Mutations in a minibinder against a PD(D/E)XK endonuclease domain-containing protein

The target is a PD(D/E)XK endonuclease domain-containing protein from Gammaproteobacteria, possibly a single domain of it.

Target sequence: MTKAKSQFVGAAGQYYVCYELARRGIHASLTVGNAPAVDIVAAKADGSRSLSIQVKTSRGAYRRQRYGREGCEWDVGAGAIGKHSPTLWYALVDLQKRSGQPPRVFIVPSFWVSEFVLPSFSRKVFFLPATAWELTEARWDRLVACLDGEPESDDFATHWPADRLVRWGVSNA

Starting binder sequence: QEELREKLRDLQRALAFVKEALAALEKDEDDKNSEDNKEQRAELREEIKYLQKKIKKLKAKLRAAQ

Predicted complex (target, then binder):
Amino acid sequence: MTKAKSQFVGAAGQYYVCYELARRGIHASLTVGNAPAVDIVAAKADGSRSLSIQVKTSRGAYRRQRYGREGCEWDVGAGAIGKHSPTLWYALVDLQKRSGQPPRVFIVPSFWVSEFVLPSFSRKVFFLPATAWELTEARWDRLVACLDGEPESDDFATHWPADRLVRWGVSNA
Amino acid sequence: QEELREKLRDLQRALAFVKEALAALEKDEDDKNSEDNKEQRAELREEIKYLQKKIKKLKAKLRAAQ
């Protein structure tokens, strides 16, 4: 990916997420500055609750087969490792540039990203298997529920393939 | 030294995993000539080189720490 196009890819993802939040009545502010912690701060219209969204965007995240299964993959960076919060979410954007189809967005809690990225690799990537797409794709409702104070469901853990943890030598302890 | 041995084990597991993933892409007769498959294989080969270099350096550190 060329350097100039990488700047536009990131911006496209951020603007698309802001568009989807706005059409759902959620205030969204893009963070600016020398060292922003997250890309978007989202809040209810009355300002009573807020959450943070980290946006990761790929021109083409889809993998027909990776690690023996269908899924999508993003470079999330080393800053994701070991850092999570109930109010920190990832919006993983696949622009689908080659096909020209509308973007796909997957709403993923930071716990999944922080715990399932392998630190040993040179590129810090997060792989989302297709078995988890129904729980994550276009699930803007999970962000709304978080802003409304509803407890986070444990459903994500039941859809993550346990063999990834064993195969990669990652411990829960 | 326990930290270094644990890191070495993690790197060795990662290397084995990347090699297995590369082999799976090479065995996919229907897709091996696609641009996506070619790009993925190139990425995995670079990751293998990276991991091999890190393993070599870490083994040298372990020998020096005895």

All structures and binding effects below are computed rather than measured, and may be mistaken.

1. The first step introduces Glu20→Asp and Ala21→Asp in binder helix 1. The starting design has no reliable placement on the target, so the old contacts are unknown. The mutant is a better predicted binder and becomes the reference, on which further mutations are made. Asp21 forms a salt bridge with target Arg66 and hydrogen-bonds to the backbone of target Tyr67 and Gly68, whereas Asp20 finds no lasting partner. Asp21 probably anchors the helix to this basic loop, although the mutations are not separated.

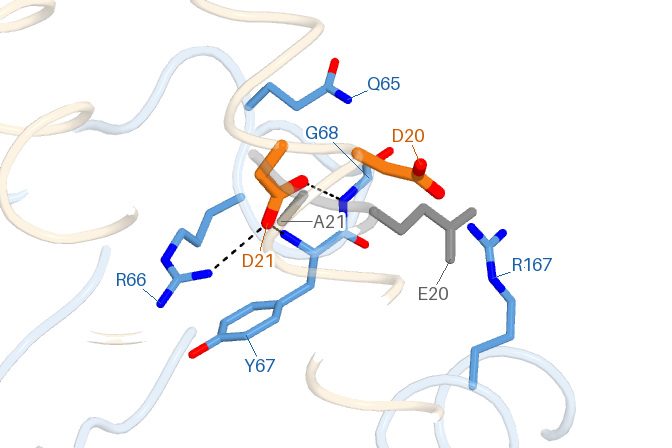
Ala21→Asp and Glu20→Asp (old side chains gray, new orange) with target Gln65 to Gly68 and Arg167 (blue). These views use one predicted model apiece and draw its polar contacts as dashes; the discussion ignores those that don't recur across predictions.

2. Asp31→Phe alters a binder loop residue that rests against target Arg64. It is predicted to be advantageous and is kept. Phe31 retains that contact, binder Leu25 and Gln40 also engage Arg64, and binder Glu43 pairs with target Arg66. An aromatic ring can lie along an arginine side chain, which may settle the neighboring interface.

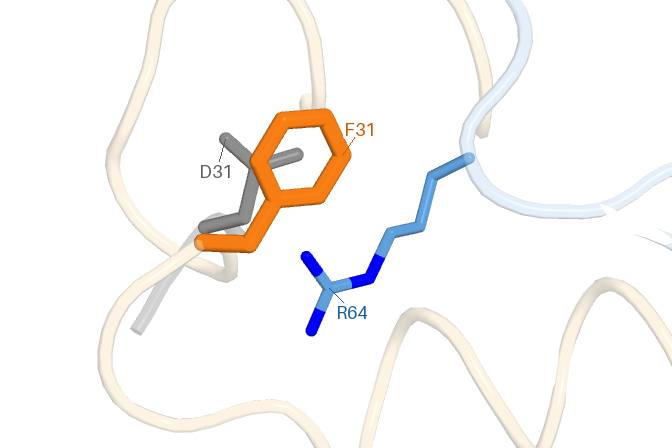
Asp31→Phe with target Arg64.

3. Lys7→Glu and Arg13→Ile both fall in helix 1. Lys7 has no stable contact, while Arg13 lies against target Trp168 and hydrogen-bonds to its backbone. The result is a poorer predicted binder, and the reference stands. Glu7 remains unengaged and Ile13 only grazes target Arg167, so the lost hold on Trp168 is the likely cost in this background.

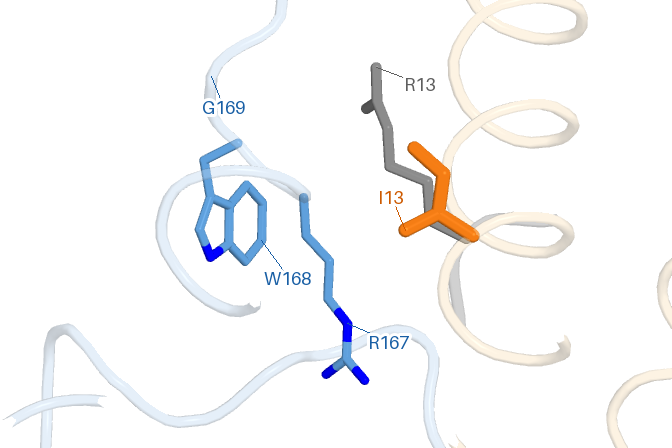
Arg13→Ile with target Arg167, Trp168 and Gly169.

4. Asp10→Glu in helix 1 accompanies Asp28→Arg in the loop. Asp10 brushes target Ser120 and Trp168, and Asp28 forms a salt bridge with target Arg64. The pair is predicted to be tolerated but is not retained. Glu10 meets Ser120, and Arg28 lies against Arg64 despite their like charges. New contacts from binder Ala24 and Leu25 to target Gln65 may help offset the repulsion.

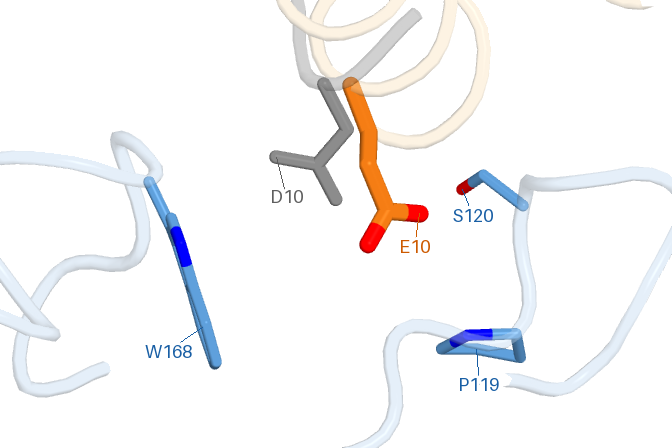
Asp10→Glu with target Pro119, Ser120 and Trp168.

5. Asp10→Ile is combined with Asn37→Gly in helix 2. Asp10 has marginal contact with target Ser120 and Trp168, and Asn37 has no steady partner. This better predicted binder becomes the reference. Ile10 packs against target Val170 and Gly37 stays unengaged, while binder Glu43 loses its bridge to target Arg66. The added hydrophobic contact is a plausible cause, though the glycine may contribute.

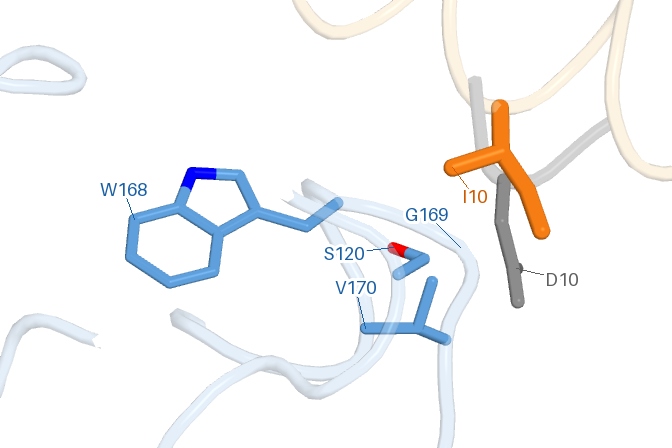
Asp10→Ile with target Ser120, Trp168 and Val170.

6. Phe17→His and Asp21→Glu modify helix 1. Phe17 contacts target Tyr67 and Trp168; Asp21 sits against target Gln65 and Arg66, hydrogen-bonding to Gln65 and the Tyr67 and Gly68 backbone. The pair is predicted to be severely damaging and is discarded. His17 keeps only Trp168. Glu21 forms a salt bridge with Arg66 but loses the bonds to Gln65 and Gly68, and binder Ile10, Leu25 and Gln40 also lose contacts. The longer acid probably fits the target loop badly, though His17 may share responsibility.

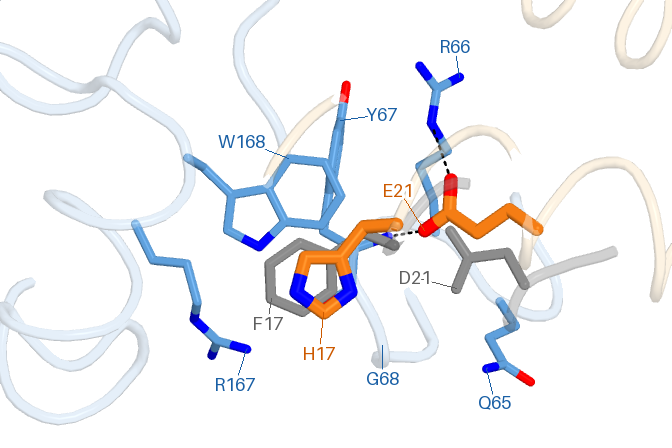
Asp21→Glu and Phe17→His with target Gln65 to Gly68, Arg167 and Trp168.

7. Leu11→His and Leu51→Gln change one residue in each helix. Leu11 has no persistent contact, and Leu51 rests on target Phe121. The mutations are predicted to be advantageous, and both enter the reference. His11 and Gln51 each hydrogen-bond to the backbone of target Ser120, and binder Glu43 regains target Arg66. Satisfying this loop's polar backbone seems to outweigh the lost leucine contact.

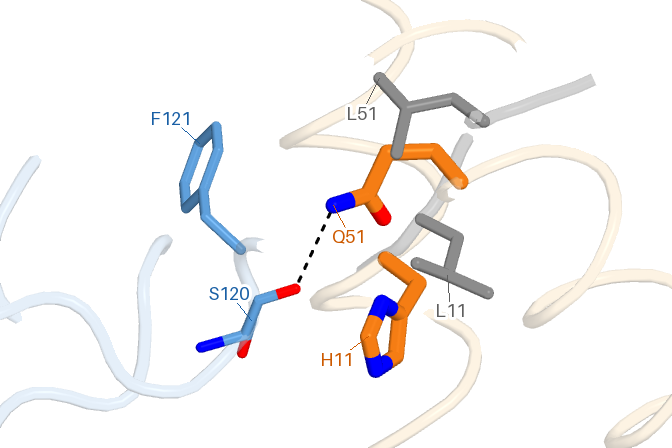
Leu51→Gln and Leu11→His with target Ser120 and Phe121.

8. Glu6→Lys in helix 1 and Ser34→Thr in the loop replace residues without stable target contacts. Predicted binding is essentially unchanged, and the reference stays. Neither new side chain engages the target, which probably explains the indifference.

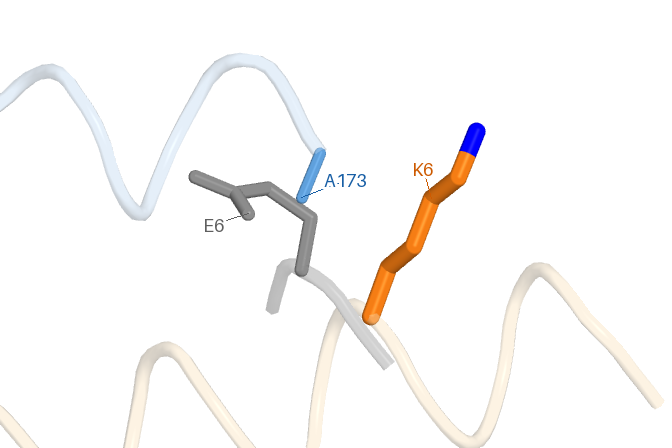
Glu6→Lys with target Ala173.

9. Phe31→Asp in the loop is paired with Asp36→Glu in helix 2. Phe31 lies on target Arg64, and Asp36 forms a salt bridge with target Arg98. The variant is a poorer predicted binder and is dropped. Asp31 now pairs with Arg98, while Glu36 merely skims target Arg59, Gly60 and Arg98. Binder Leu25 and Gln40 lose their hold on Arg64, consistent with the supporting role inferred for Phe31 in step 2, although Glu36 may add to the cost.

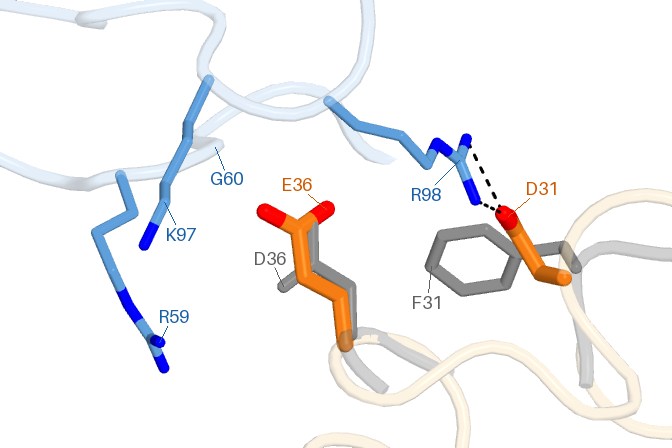
Asp36→Glu and Phe31→Asp, with the old binder superposed on the new pose, and target Arg59, Gly60, Lys97 and Arg98.

10. Asp21→Tyr replaces the helix 1 residue that hydrogen-bonds to target Gln65, Tyr67 and Gly68. It gives a far poorer predicted binder and is not kept. Tyr21 touches only target Arg66, binder Leu25 leaves target Arg64, and binder Asp36 and Glu39 lose target Arg98. A bulky ring apparently cannot replace a compact carboxylate that accepts hydrogen bonds from the loop backbone.

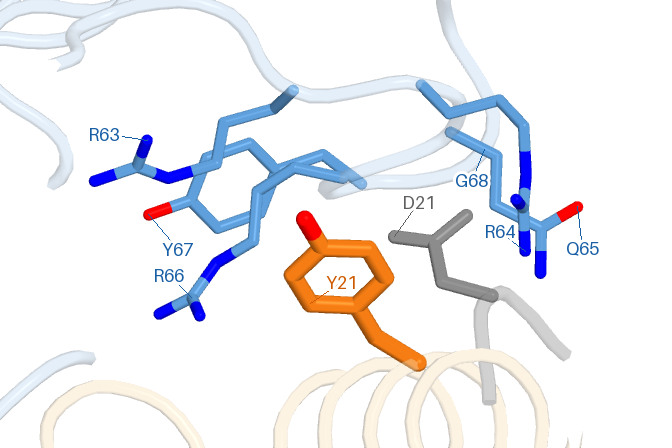
Asp21→Tyr with target Arg63 to Gly68.

11. Glu6→Lys and Arg13→Ile are made in helix 1. Glu6 is unengaged, and in the present reference Arg13 only grazes target Trp168. The combination is predicted to be neutral and is not adopted. Lys6 finds no partner, while Ile13 packs against Trp168. Unlike in step 3, the arginine has no backbone hydrogen bond to lose, which may make it replaceable.

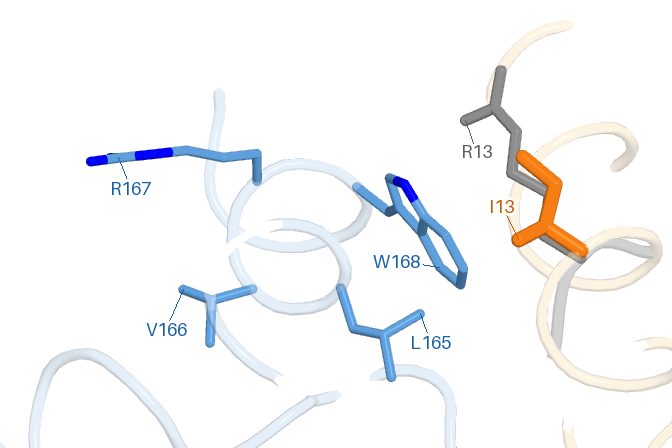
Arg13→Ile with target Leu165 to Trp168.

12. Phe17→Glu in helix 1 and Leu44→Arg in helix 2 introduce charges. Phe17 contacts target Tyr67 and Trp168, and Leu44 contacts target Arg66. Together they are predicted to be tolerated, leaving the reference in place. Glu17 keeps both aromatic partners, bonds to the backbone of target Gly68 and forms salt bridges with target Arg164 and Arg167. Arg44 sits near the positive charges of target Arg63 and Arg66, and binder Glu43 loses its bridge to Arg66. A gain and a penalty may be cancelling.

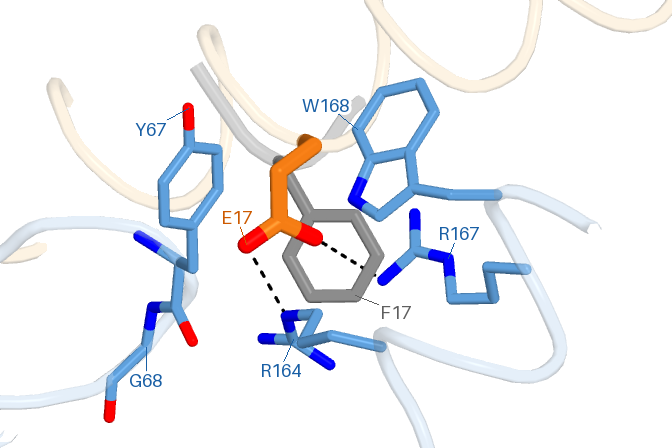
Phe17→Glu with target Tyr67, Gly68, Arg164, Arg167 and Trp168.

13. Arg13→Tyr comes with Gln40→Thr in helix 2. Arg13 brushes target Trp168; Gln40 lies against target Arg63 and hydrogen-bonds to the backbone of target Tyr62 and Arg64. This step is predicted to be damaging and is set aside. Tyr13 meets target Arg167, but Thr40 scarcely reaches Arg63. The binder shifts, and its Leu25 and Phe31 leave Arg64. Threonine is probably too short to maintain the glutamine's backbone bonds.

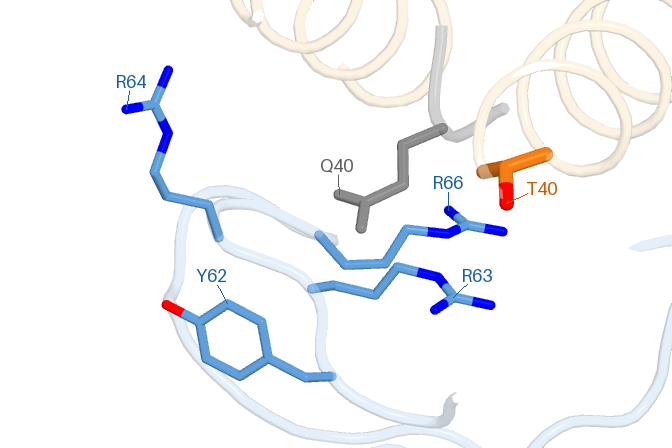
Gln40→Thr with target Tyr62, Arg63, Arg64 and Arg66.

14. Glu6→Lys is made alone, at a helix 1 position with no steady contact. It is predicted to be neutral and is not carried forward. Lys6 is likewise unengaged, suggesting that charge matters little here. Binder Phe17 loses contact with target Trp168 at no evident cost.

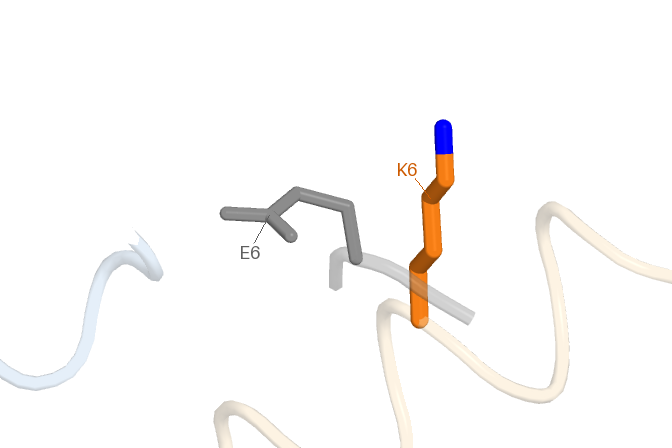
Glu6→Lys, with no target residue near enough to draw.

15. Arg13→Tyr and Leu25→His lie in helix 1, where Arg13 lightly touches target Trp168 and Leu25 rests on target Arg64. The variant is a comparable predicted binder, so the reference remains. Tyr13 lies against target Arg167 and Trp168, hydrogen-bonding to the former, and His25 contacts target Arg64 and Gln65. The contacts do not explain the lack of gain, but the tolerance of Tyr13 points to Thr40 as the likelier liability in step 13.

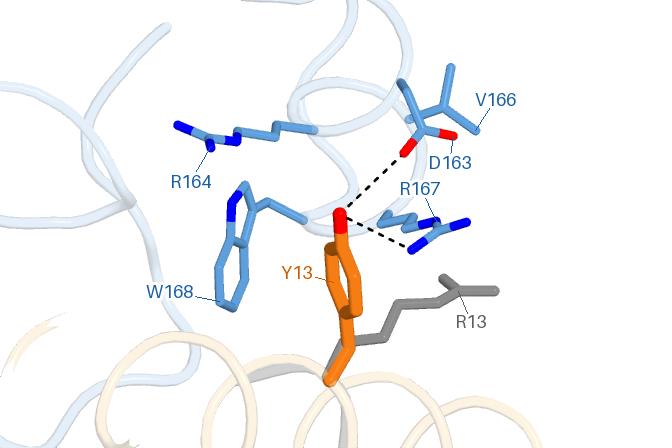
Arg13→Tyr with target Asp163, Arg164, Val166, Arg167 and Trp168.

16. Lys7→Glu reverses the charge of a helix 1 residue that has no lasting partner. The mutation is predicted to be tolerated and is not retained. Glu7 also makes no stable contact, the likely reason that little changes.

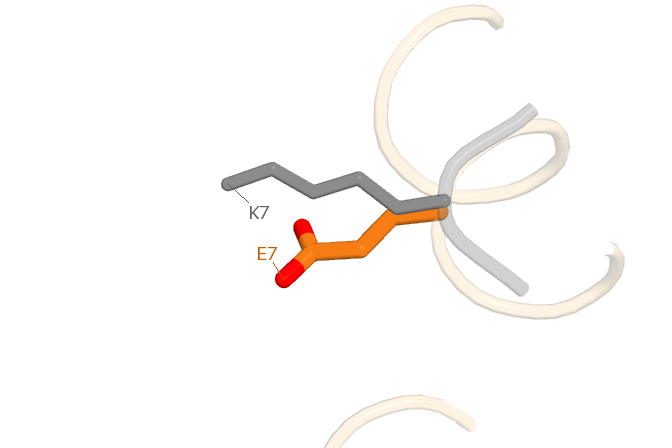
Lys7→Glu, with no target residue within drawing distance.

17. Lys7→Glu and Arg13→Ile in helix 1 are joined by Gln51→Phe in helix 2. Lys7 is unengaged, Arg13 grazes target Trp168, and Gln51 bonds to the backbone of target Ser120. The triple mutant is a better predicted binder and becomes the reference. Glu7 meets Ser120, Ile13 rests on Trp168, and Phe51 packs against target Phe121, as binder Ile10 and His11 now do too. Because the first two mutations appear neutral in steps 11 and 16, the cluster around Phe121 is the likeliest source of the gain, though Phe51 is never tested alone.

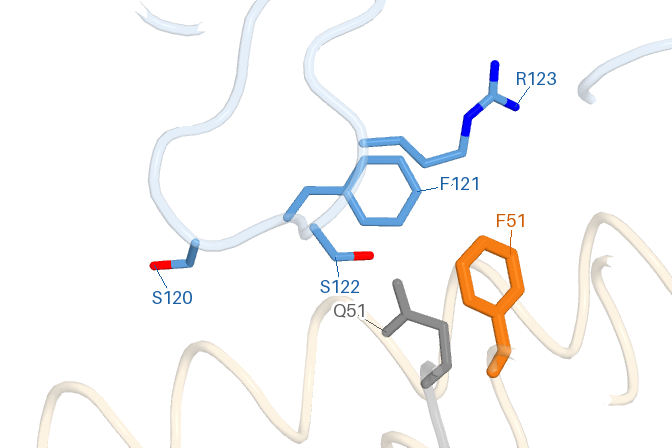
Gln51→Phe with target Ser120 to Arg123.

The design from step 17 is the best overall. It is a far better predicted binder than the start and has a confidently modelled interface. Relative to the start, it carries Lys7→Glu, Asp10→Ile, Leu11→His, Arg13→Ile, Glu20→Asp, Ala21→Asp, Asp31→Phe, Asn37→Gly and Leu51→Phe.

Final binder sequence: QEELREELRIHQIALAFVKDDLAALEKDEDFKNSEDGKEQRAELREEIKYFQKKIKKLKAKLRAAQ

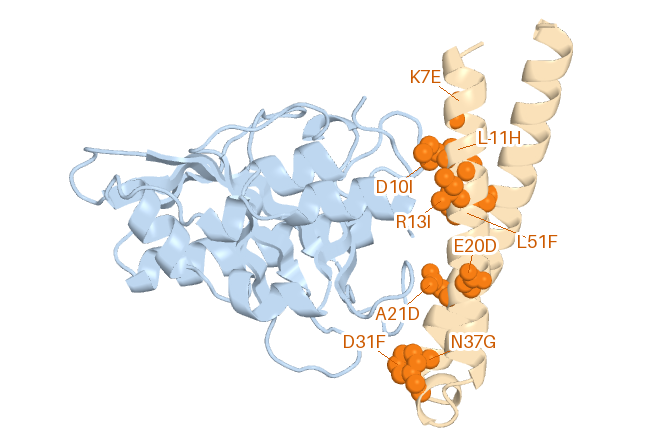
The final complex, with the target pale blue, the binder pale orange and side chains that differ from the start as orange spheres.

The predictions favor a binder that grips the backbone of the target loop from Tyr62 to Gly68. This calls for a short carboxylate, aspartate, at binder position 21, and apparently a polar side chain with glutamine's reach at 40. An aromatic ring at 31 is favored against target Arg64. Acidic residues complement the surrounding arginines: in the final model, binder Asp28 pairs with target Arg64, binder Asp36 and Glu39 with target Arg98, binder Glu43 with target Arg63, and binder Glu47 with target Arg66 and Arg123.

Around target Phe121 and Trp168, the predictions favor largely nonpolar packing, supplied by binder Ile10, Ile13, Ala14 and Phe51, with binder His11 hydrogen-bonding to target Ser122. Binder position 6 accepts either charge, and positions 13, 17 and 25 show some latitude in combination with other mutations. The predictions argue against a longer or bulkier residue at 21, shortening the side chain at 40, and removing the ring at 31. New salt bridges do not rescue the variants that give up backbone hydrogen bonds to the target's Tyr62 to Gly68 loop.